# Designing a minibinder against the protease Prp

The target is the ribosomal processing cysteine protease Prp from Mollicutes.

Target sequence: MIKIVIKYNDKNIEQFNISGHANAGPYGQDLVCAAITGIVSGALNALDINYRDKVRLEVLDNEVIIQALDLNDKHLQTMLNMLKIQIHTITTQYPKNTQFKEVS

Starting binder: SKKERDEARLNFQKKIIRRMFSDFAADHANKISGANMRELKSKQAALQKGGAKEAREVIRALERIAPDSAMAKVLIGQLNYFISQYEKAQ

The predicted pose of the binder on its target:
């Protein structure tokens, strides 16, 4: 199961925690895992290039942590909301293999 | 400095690749022979100490060993992105 937790500070996204494995279908057909991995790796690249001073990015063996350090940057918030919606698009279709949780 | 920033960025991308490879390996443990998995792990380990040459060797091995793997295709994308950034940093 892939687990996504999005933490808010008021109305702004403060943090993503992404962990686990989807186990959705036969080997080579785990399209849920591939989709989430592609979305998250692309977001990590974009944030590292364009927002490195305004985010903390941790890529651990079992977890990815994306933390916004400047909650008042509207362009950063737009990018983080795009990431949320991209992830949620996948998790809505595969509720057996994913857990999507938003907390305040 | 620019050199320090480039090195930090490339090292961060190696962390992304390492995690993506770990996910790939876990998902394919029962689909790929032990010898082929050892080859992939060895080439990925060499990339952690290397650059574009080592990344290309990982790509070629993935294309041969796991040509139909969706996870391998995504990992190859990240490896190609790393190669582009590595060559720009010179």
């Amino acid at each position: 199961m892939i687990k996504i937790v999005i933490k808010y500070n008021d109305k702004n996204i403060e943090q993503f925690n992404i962990s686990g494995h989807a186990n959705a279908g036969p080997y080579g057909q785990d399209l849920v895992c591939a989709a989430i991995t592609g979305i998250v790796s692309g977001a990590l690249n974009a944030l590292d290039i364009n927002y490195r001073d305004k985010v903390r990015l941790e890529v651990l063996d079992n977890e990815v942590i994306i933390q916004a350090l400047d909650l008042n940057d509207k362009h950063l918030q737009t990018m983080l909301n795009m990431l949320k919606i991209q992830i949620h698009t996948i998790t809505t279709q595969y509720p057996k293999n994913t857990q999507f949780k938003e907390v305040s | 400095s620019k050199k320090e920033r480039d090195e930090a960025r490339l090292n961060f991308q190696k962390k992304i690749i390492r995690r993506m490879f770990s996910d790939f390996a876990a998902d394919h443990a029962n689909k790929i022979s032990g010898a082929n998995m050892r080859e992939l792990k060895s080439k990925q380990a060499a990339l952690q100490k290397g650059g574009a040459k080592e990344a290309r060797e990982v790509i070629r091995a993935l294309e041969r060993i796991a040509p139909d793997s969706a996870m391998a295709k995504v990992l190859i994308g990240q490896l190609n992105y790393f190669i582009s950034q590595y060559e720009k940093a010179q």

All structures and effects on binding described here are computed rather than measured, so however reasonable they look, they remain predictions.

## Step 1: F12Y, D23I, M71E

Together, F12Y, D23I and M71E are a large predicted loss. In the starting binder's first helix, Phe12 lies against target Leu44, Asp48, Leu57 and Val59, and Asp23 against target His21. Met71, in the fourth helix, covers target Cys33 and Ala34.

The variant cannot be placed reliably on the target, so its contacts are unknown. Bringing a hydroxyl or a charge onto mostly nonpolar surfaces may be costly, but no single edit can be blamed. The starting design stays.

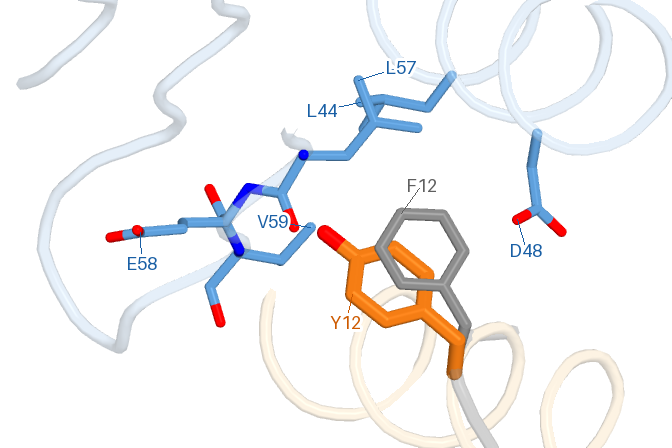
F12Y, laid onto the starting design's pose, with the old side chain gray, the new one orange and target Leu44, Asp48, Leu57 and Val59 blue. These views use one predicted model apiece and draw its polar contacts as dashes; the text counts only contacts that most of the models share.

## Step 2: R19W, M71L

R19W with M71L is predicted to strengthen binding. Binder Arg19, in the first helix, touches target Val59 and Val64; tryptophan keeps these and reaches Thr37 and Val40 as well. Its broad ring plausibly suits this valine-rich patch better than a charged chain does.

Binder Leu71 adds target Thr37 to methionine's contacts. Elsewhere, binder Ile16 meets target Ser41, while target Asp61 gains a salt bridge from binder Arg18 and a hydrogen bond to its backbone from binder Ser22. The credit cannot be divided, and both edits are carried forward.

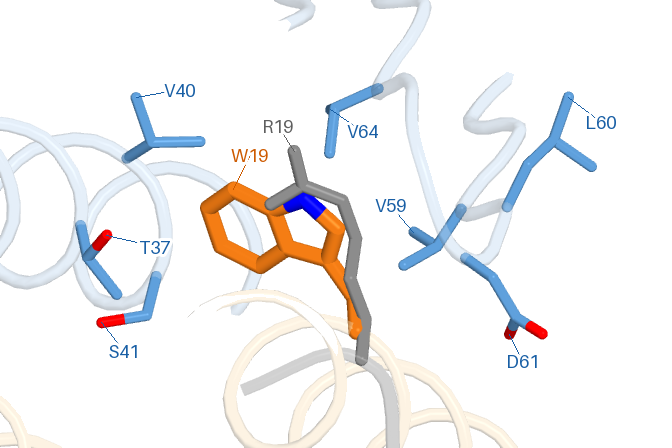
R19W with target Thr37, Val40, Val59 and Val64.

## Step 3: I16V

I16V is predicted to be neutral. From the binder's first helix, valine rests on target Ser41 and Leu44 just as isoleucine does, so the missing carbon seems dispensable. Ile16 is retained.

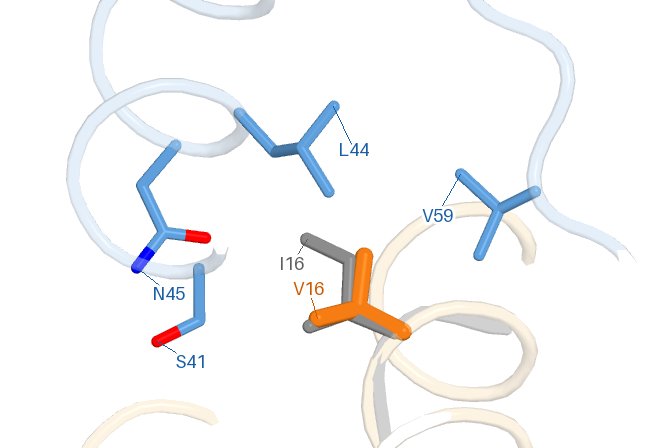
I16V with target Ser41 and Leu44.

## Step 4: W19L, K31T

The pair W19L and K31T ranks worse than the best design so far and is dropped. Of tryptophan's target partners, binder Leu19 keeps only Val59, and binder Arg18 and Ser22 lose their hold on target Asp61. In a binder loop, Thr31 lacks the hydrogen bond that Lys31 makes to the backbone of target Gly25. Leucine is probably too small to span the valine patch, though the loop edit may contribute.

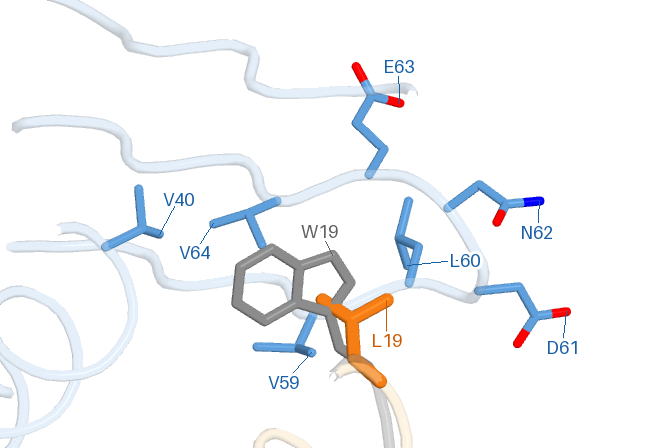
W19L with target Val40, Val59, Asp61 and Val64.

## Step 5: D27P

D27P is predicted to be harmless, but is not kept. Binder Asp27, late in the first helix, sits near the like charge of target Asp30. Proline removes that charge and only grazes target Ala22 and Ala24. Either the repulsion is mild, or proline's cost in a helix offsets the relief.

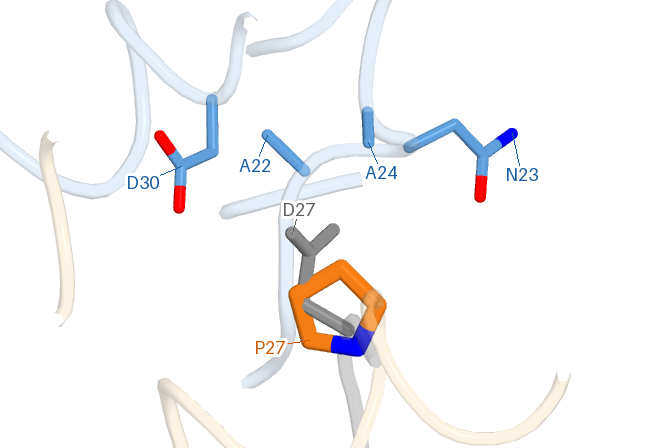
D27P with target Ala22, Ala24 and Asp30.

## Step 6: F12V, K15L

Combining F12V and K15L is predicted to be deleterious. Binder Val12 still touches target Asp48 but cannot reach Leu44, Leu57 or Val59. One helical turn away, binder Leu15 meets target Val59 just as lysine does. The lost aromatic ring is therefore the likelier cause, and neither edit is kept.

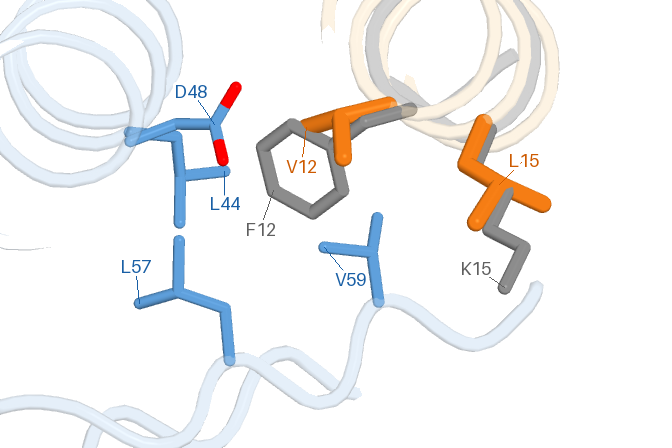
F12V and K15L with target Leu44, Asp48, Leu57 and Val59.

## Step 7: D27Y, L71M

With D27Y and the reversion L71M, the design ranks about the same. Binder Tyr27 replaces a like-charge pairing with packing against target Ala22, Ala24, Gly25, Asp30 and Cys33, and hydrogen bonds to the backbone of Pro26 and Gln29. Binder Met71 trades target Thr37 for Asp30, and binder Arg9 gains a salt bridge with target Asp48.

However, binder Met20, Asp23 and Val74 also lose contacts with target Thr37, so gains and losses may cancel. Added contacts need not improve a design, and neither edit is adopted.

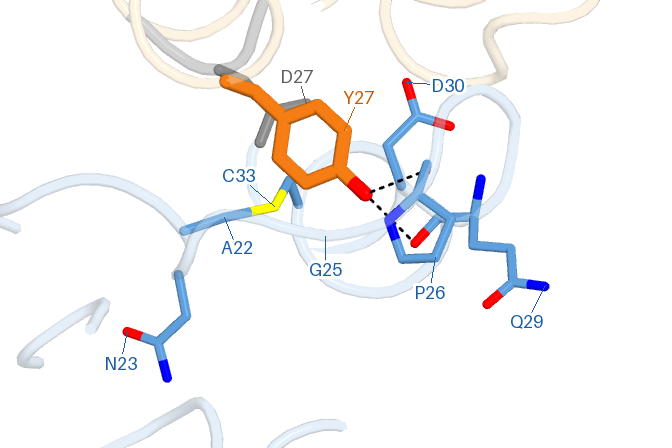
D27Y with target Ala22, Gly25, Pro26, Gln29, Asp30 and Cys33.

## Step 8: I16A

I16A is predicted to weaken binding greatly. Binder Ala16 no longer reaches target Ser41 or Leu44 and merely brushes Val59; binder Ser22 also stops packing against target Asp61. Since valine is tolerated, this position appears to need a branched side chain's bulk, with alanine leaving a gap. Ile16 stays.

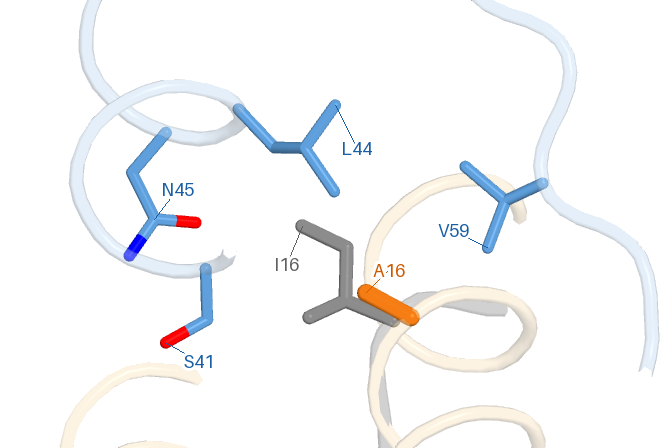
I16A with target Ser41, Leu44 and Val59.

## Step 9: R9H, A72N, Q78L

R9H, A72N and Q78L amount to a predicted loss. Binder Arg9, in the first helix, only skims the target, whereas His9 lies against target Asn45, Asp48 and Ile49 and hydrogen bonds to Asp48. In the fourth helix, Leu78 cannot make Gln78's hydrogen bond to target Asn45, and position 72 has no lasting contact either way.

Binder Met20 also loses target Ser41, and binder Asp23 and Val74 lose target Thr37. These losses may outweigh histidine's new contacts. All three edits are discarded.

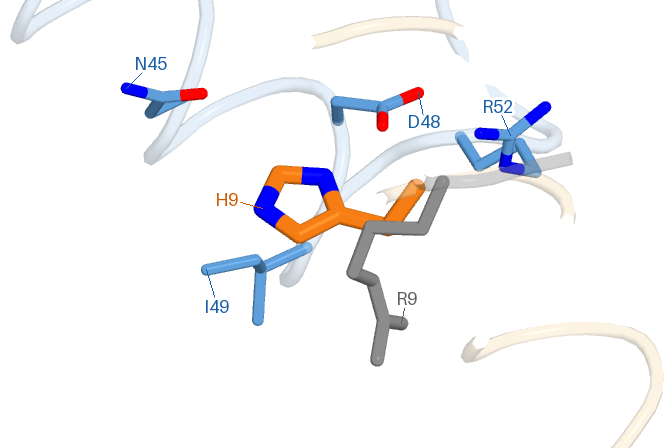
R9H with target Asn45, Asp48, Ile49 and Arg52.

## Step 10: V74F

V74F is predicted to be harmful. Binder Val74, in the fourth helix, fits against target Ala34 and Thr37; phenylalanine touches Ala34 and Gly38 instead. Alanine and glycine let helices approach closely, so a large ring probably crowds this spot. Valine remains.

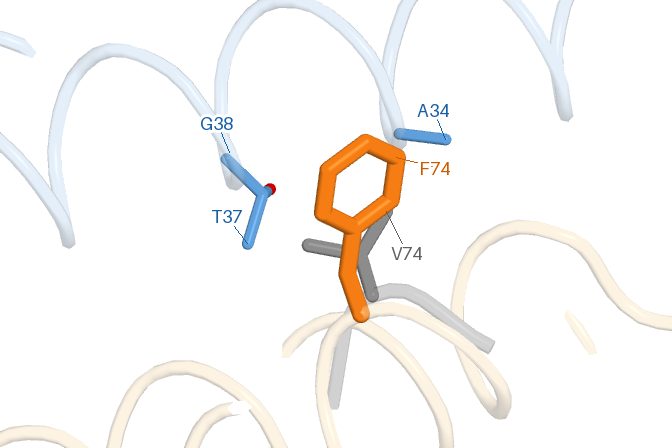
V74F with target Ala34, Thr37 and Gly38.

## Step 11: A70R

A70R brings no clear predicted change and is not kept. Binder Ala70, at the start of the fourth helix, makes only glancing contacts, while arginine lies along target Asp30 and Leu31. No salt bridge appears, and the added packing may only repay the cost of ordering a flexible side chain.

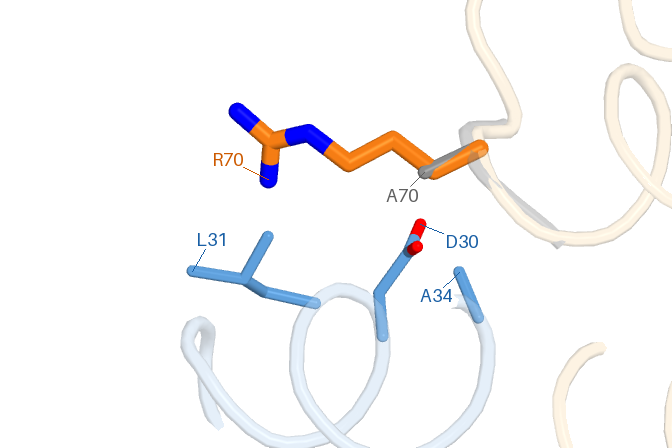
A70R with target Asp30, Leu31 and Ala34.

## Step 12: K15M, D23S, S69Q

As a set, K15M, D23S and S69Q are predicted to be neutral. Binder Ser23 gives up Asp23's hydrogen bonds to target His21 and Thr37, and binder Met15 touches target Val59 more lightly than lysine. Loop residue 69 of the binder stays marginal, near target Gly28. The contacts do not explain why these losses are tolerated. The best design so far is unchanged.

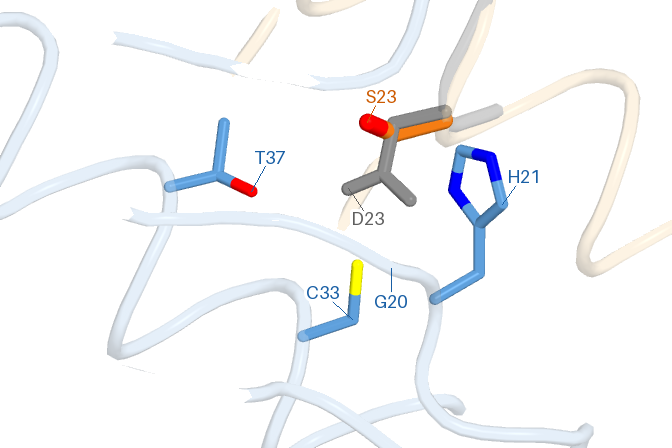
D23S with target His21 and Thr37.

## Step 13: D23N

D23N is a predicted gain and is carried forward. Binder Asn23 keeps aspartate's hydrogen bonds to target His21 and Thr37, though it no longer packs against His21. No new contact explains the gain. One inference is that a neutral amide is cheaper to pull out of water than a carboxylate. That would fit step 12, where serine sheds the charge but also the hydrogen bonds.

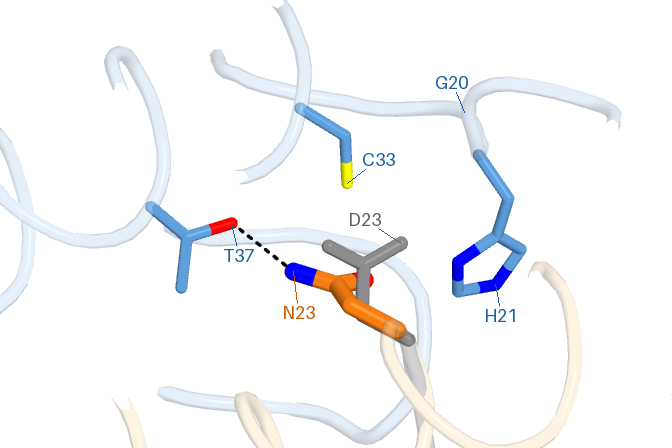
D23N with target His21, Cys33 and Thr37.

## Step 14: R9N, D27K, Y81W

The variant with R9N, D27K and Y81W ranks worse and is set aside. Binder Lys27 turns the like-charge pairing with target Asp30 into a salt bridge. Meanwhile, binder Asn9 exchanges arginine's packing against target Ile49 for a hydrogen bond to Asp48. In the fourth helix, Tyr81 rests on target Asn45, which Trp81 hardly reaches. Lost packing may outweigh the salt bridge, but the edits cannot be judged separately.

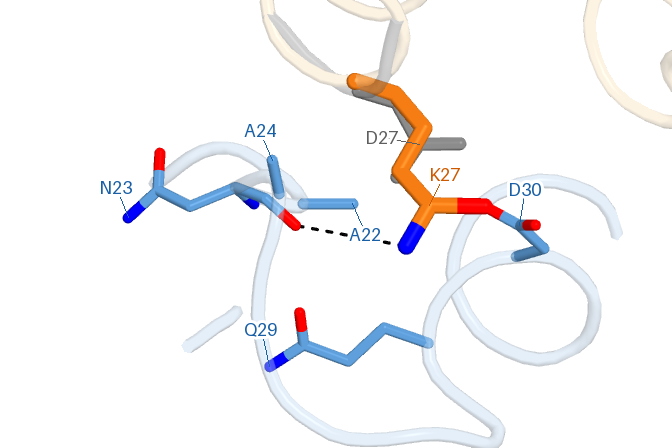
D27K with target Ala22, Asn23 and Asp30.

## Step 15: V74M

V74M is predicted to weaken binding. Binder Met74 keeps valine's contact with target Ala34 but loses Thr37. A flexible chain thus fares poorly here, as the rigid ring does, which suggests limited room. Val74 stays.

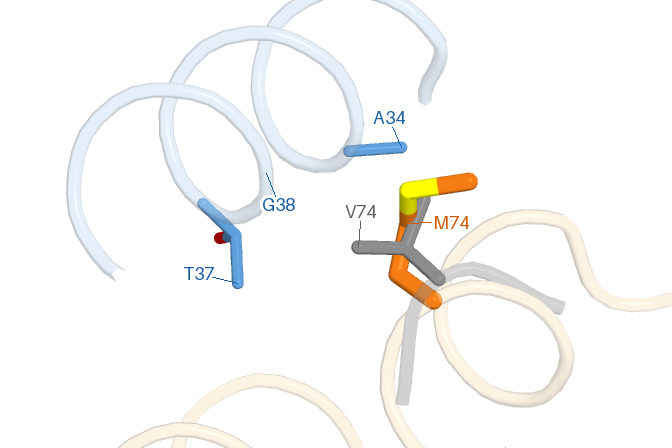
V74M with target Ala34, Thr37 and Gly38.

## Step 16: R9P, R18S, L71I

R9P, R18S and L71I are together predicted to be deleterious. Binder Pro9 touches target Arg52 in place of Ile49 and may disturb the first helix. Binder Ser18 offers target Asp61 a hydrogen bond instead of a salt bridge. Binder Ile71 loses target Thr37, and binder Val74 loses target Ala34. Any of these could matter, and no edit is kept.

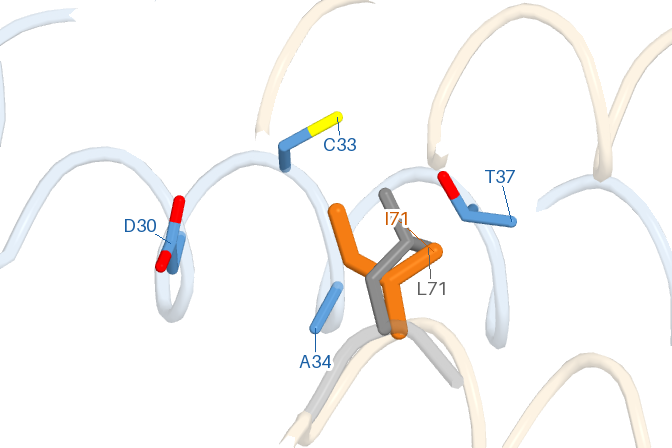
L71I with target Cys33, Ala34 and Thr37.

## Step 17: N36D

N36D is predicted to be harmless. Neither side chain at this position in the binder's second helix has a lasting target contact, so the added charge presumably goes unfelt. Asn36 is retained.

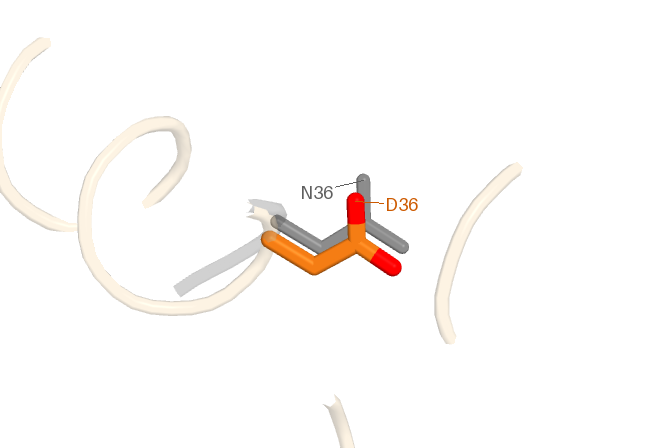
N36D, with no target residue near enough to be drawn.

## Step 18: A29K, Q78E, Q85N

A29K, Q78E and Q85N are jointly predicted to be beneficial, and all are carried forward. Binder positions 29, in a loop, and 85, in the fourth helix, make no persistent target contact before or after. Binder Glu78 preserves glutamine's hydrogen bond to target Asn45, and binder Arg9 now also packs against and hydrogen bonds to Asn45. The glutamate might help orient the arginine, but no variant isolates its effect.

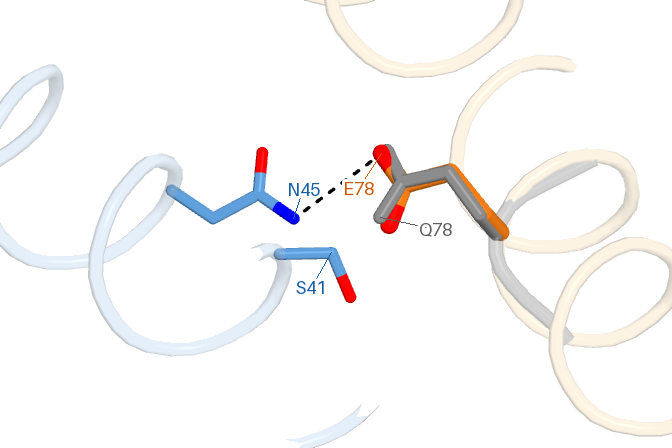
Q78E with target Ser41 and Asn45.

## Step 19: I16V, L71Q, V74A

With I16V, L71Q and V74A, the design ranks far worse. Binder Val16 keeps target Ser41 and Leu44, and binder Ala74 sits against target Ala34, which Val74 by now only grazes. Binder Gln71 loses leucine's contact with target Thr37, while touching Cys33 and Ala34 and making a backbone hydrogen bond to Asp30. Binder Arg9 loses its links to target Asn45 and Asp48.

Since I16V alone is predicted to be neutral in step 3, suspicion falls on the polar glutamine or on thinning several hydrophobic side chains at once. None of the edits is kept.

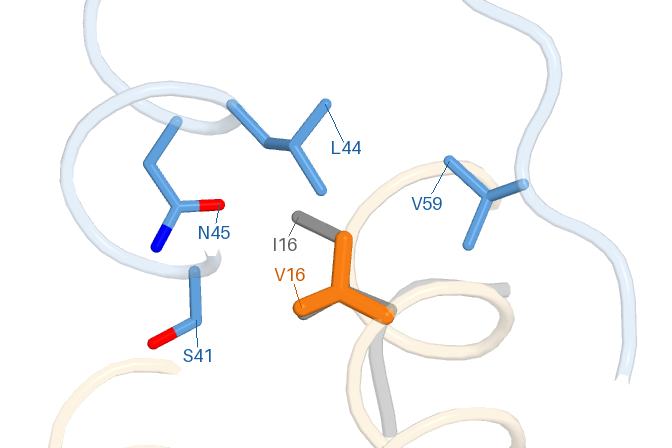
I16V with target Ser41, Leu44, Asn45 and Val59.

## The final design

The best design overall comes from step 18. It carries R19W, D23N, A29K, M71L, Q78E and Q85N, ranks far better than the start, and has a confidently predicted interface.

Final binder: SKKERDEARLNFQKKIIRWMFSNFAADHKNKISGANMRELKSKQAALQKGGAKEAREVIRALERIAPDSALAKVLIGELNYFISNYEKAQ

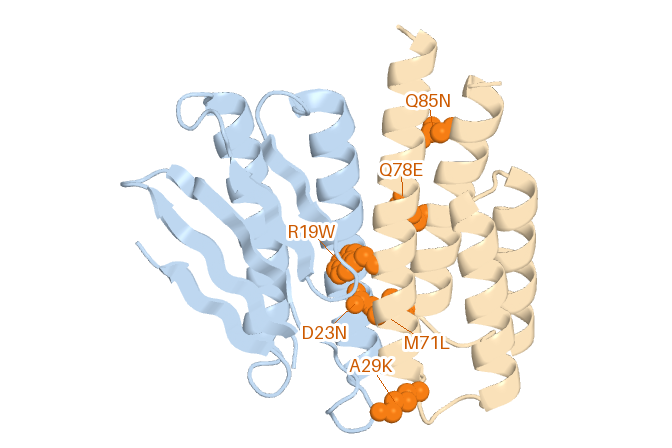
The whole final complex, with the target pale blue, the binder pale orange and side chains that differ from the start as orange spheres.

## What this target wants from a binder

The predictions favor a hydrophobic stripe along the binder's first helix. Phe12 covers target Leu44, Leu57 and Val59; isoleucine or valine at 16 sits over target Ser41 and Leu44; Trp19 spans target Thr37, Val40, Val59 and Val64; and Met20 meets target Thr37 and Ser41. On the fourth helix, they favor nonpolar Leu71 and compact Val74 near target Ala34.

Around this core, the preferred designs supply matched polar groups: a neutral amide at 23 for target His21 and Thr37, Arg18 and Ser22 for target Asp61, and Arg9, Glu78 and Tyr81 around target Asn45, with Arg9 also pairing with target Asp48.

The clearest things to avoid are alanine at binder position 16 and larger side chains at 74. Combined edits also argue, less directly, against shrinking positions 12 or 19 and against a polar or charged residue at 71. Extra contacts from binder positions 27 and 70 bring no predicted gain in the variants tried.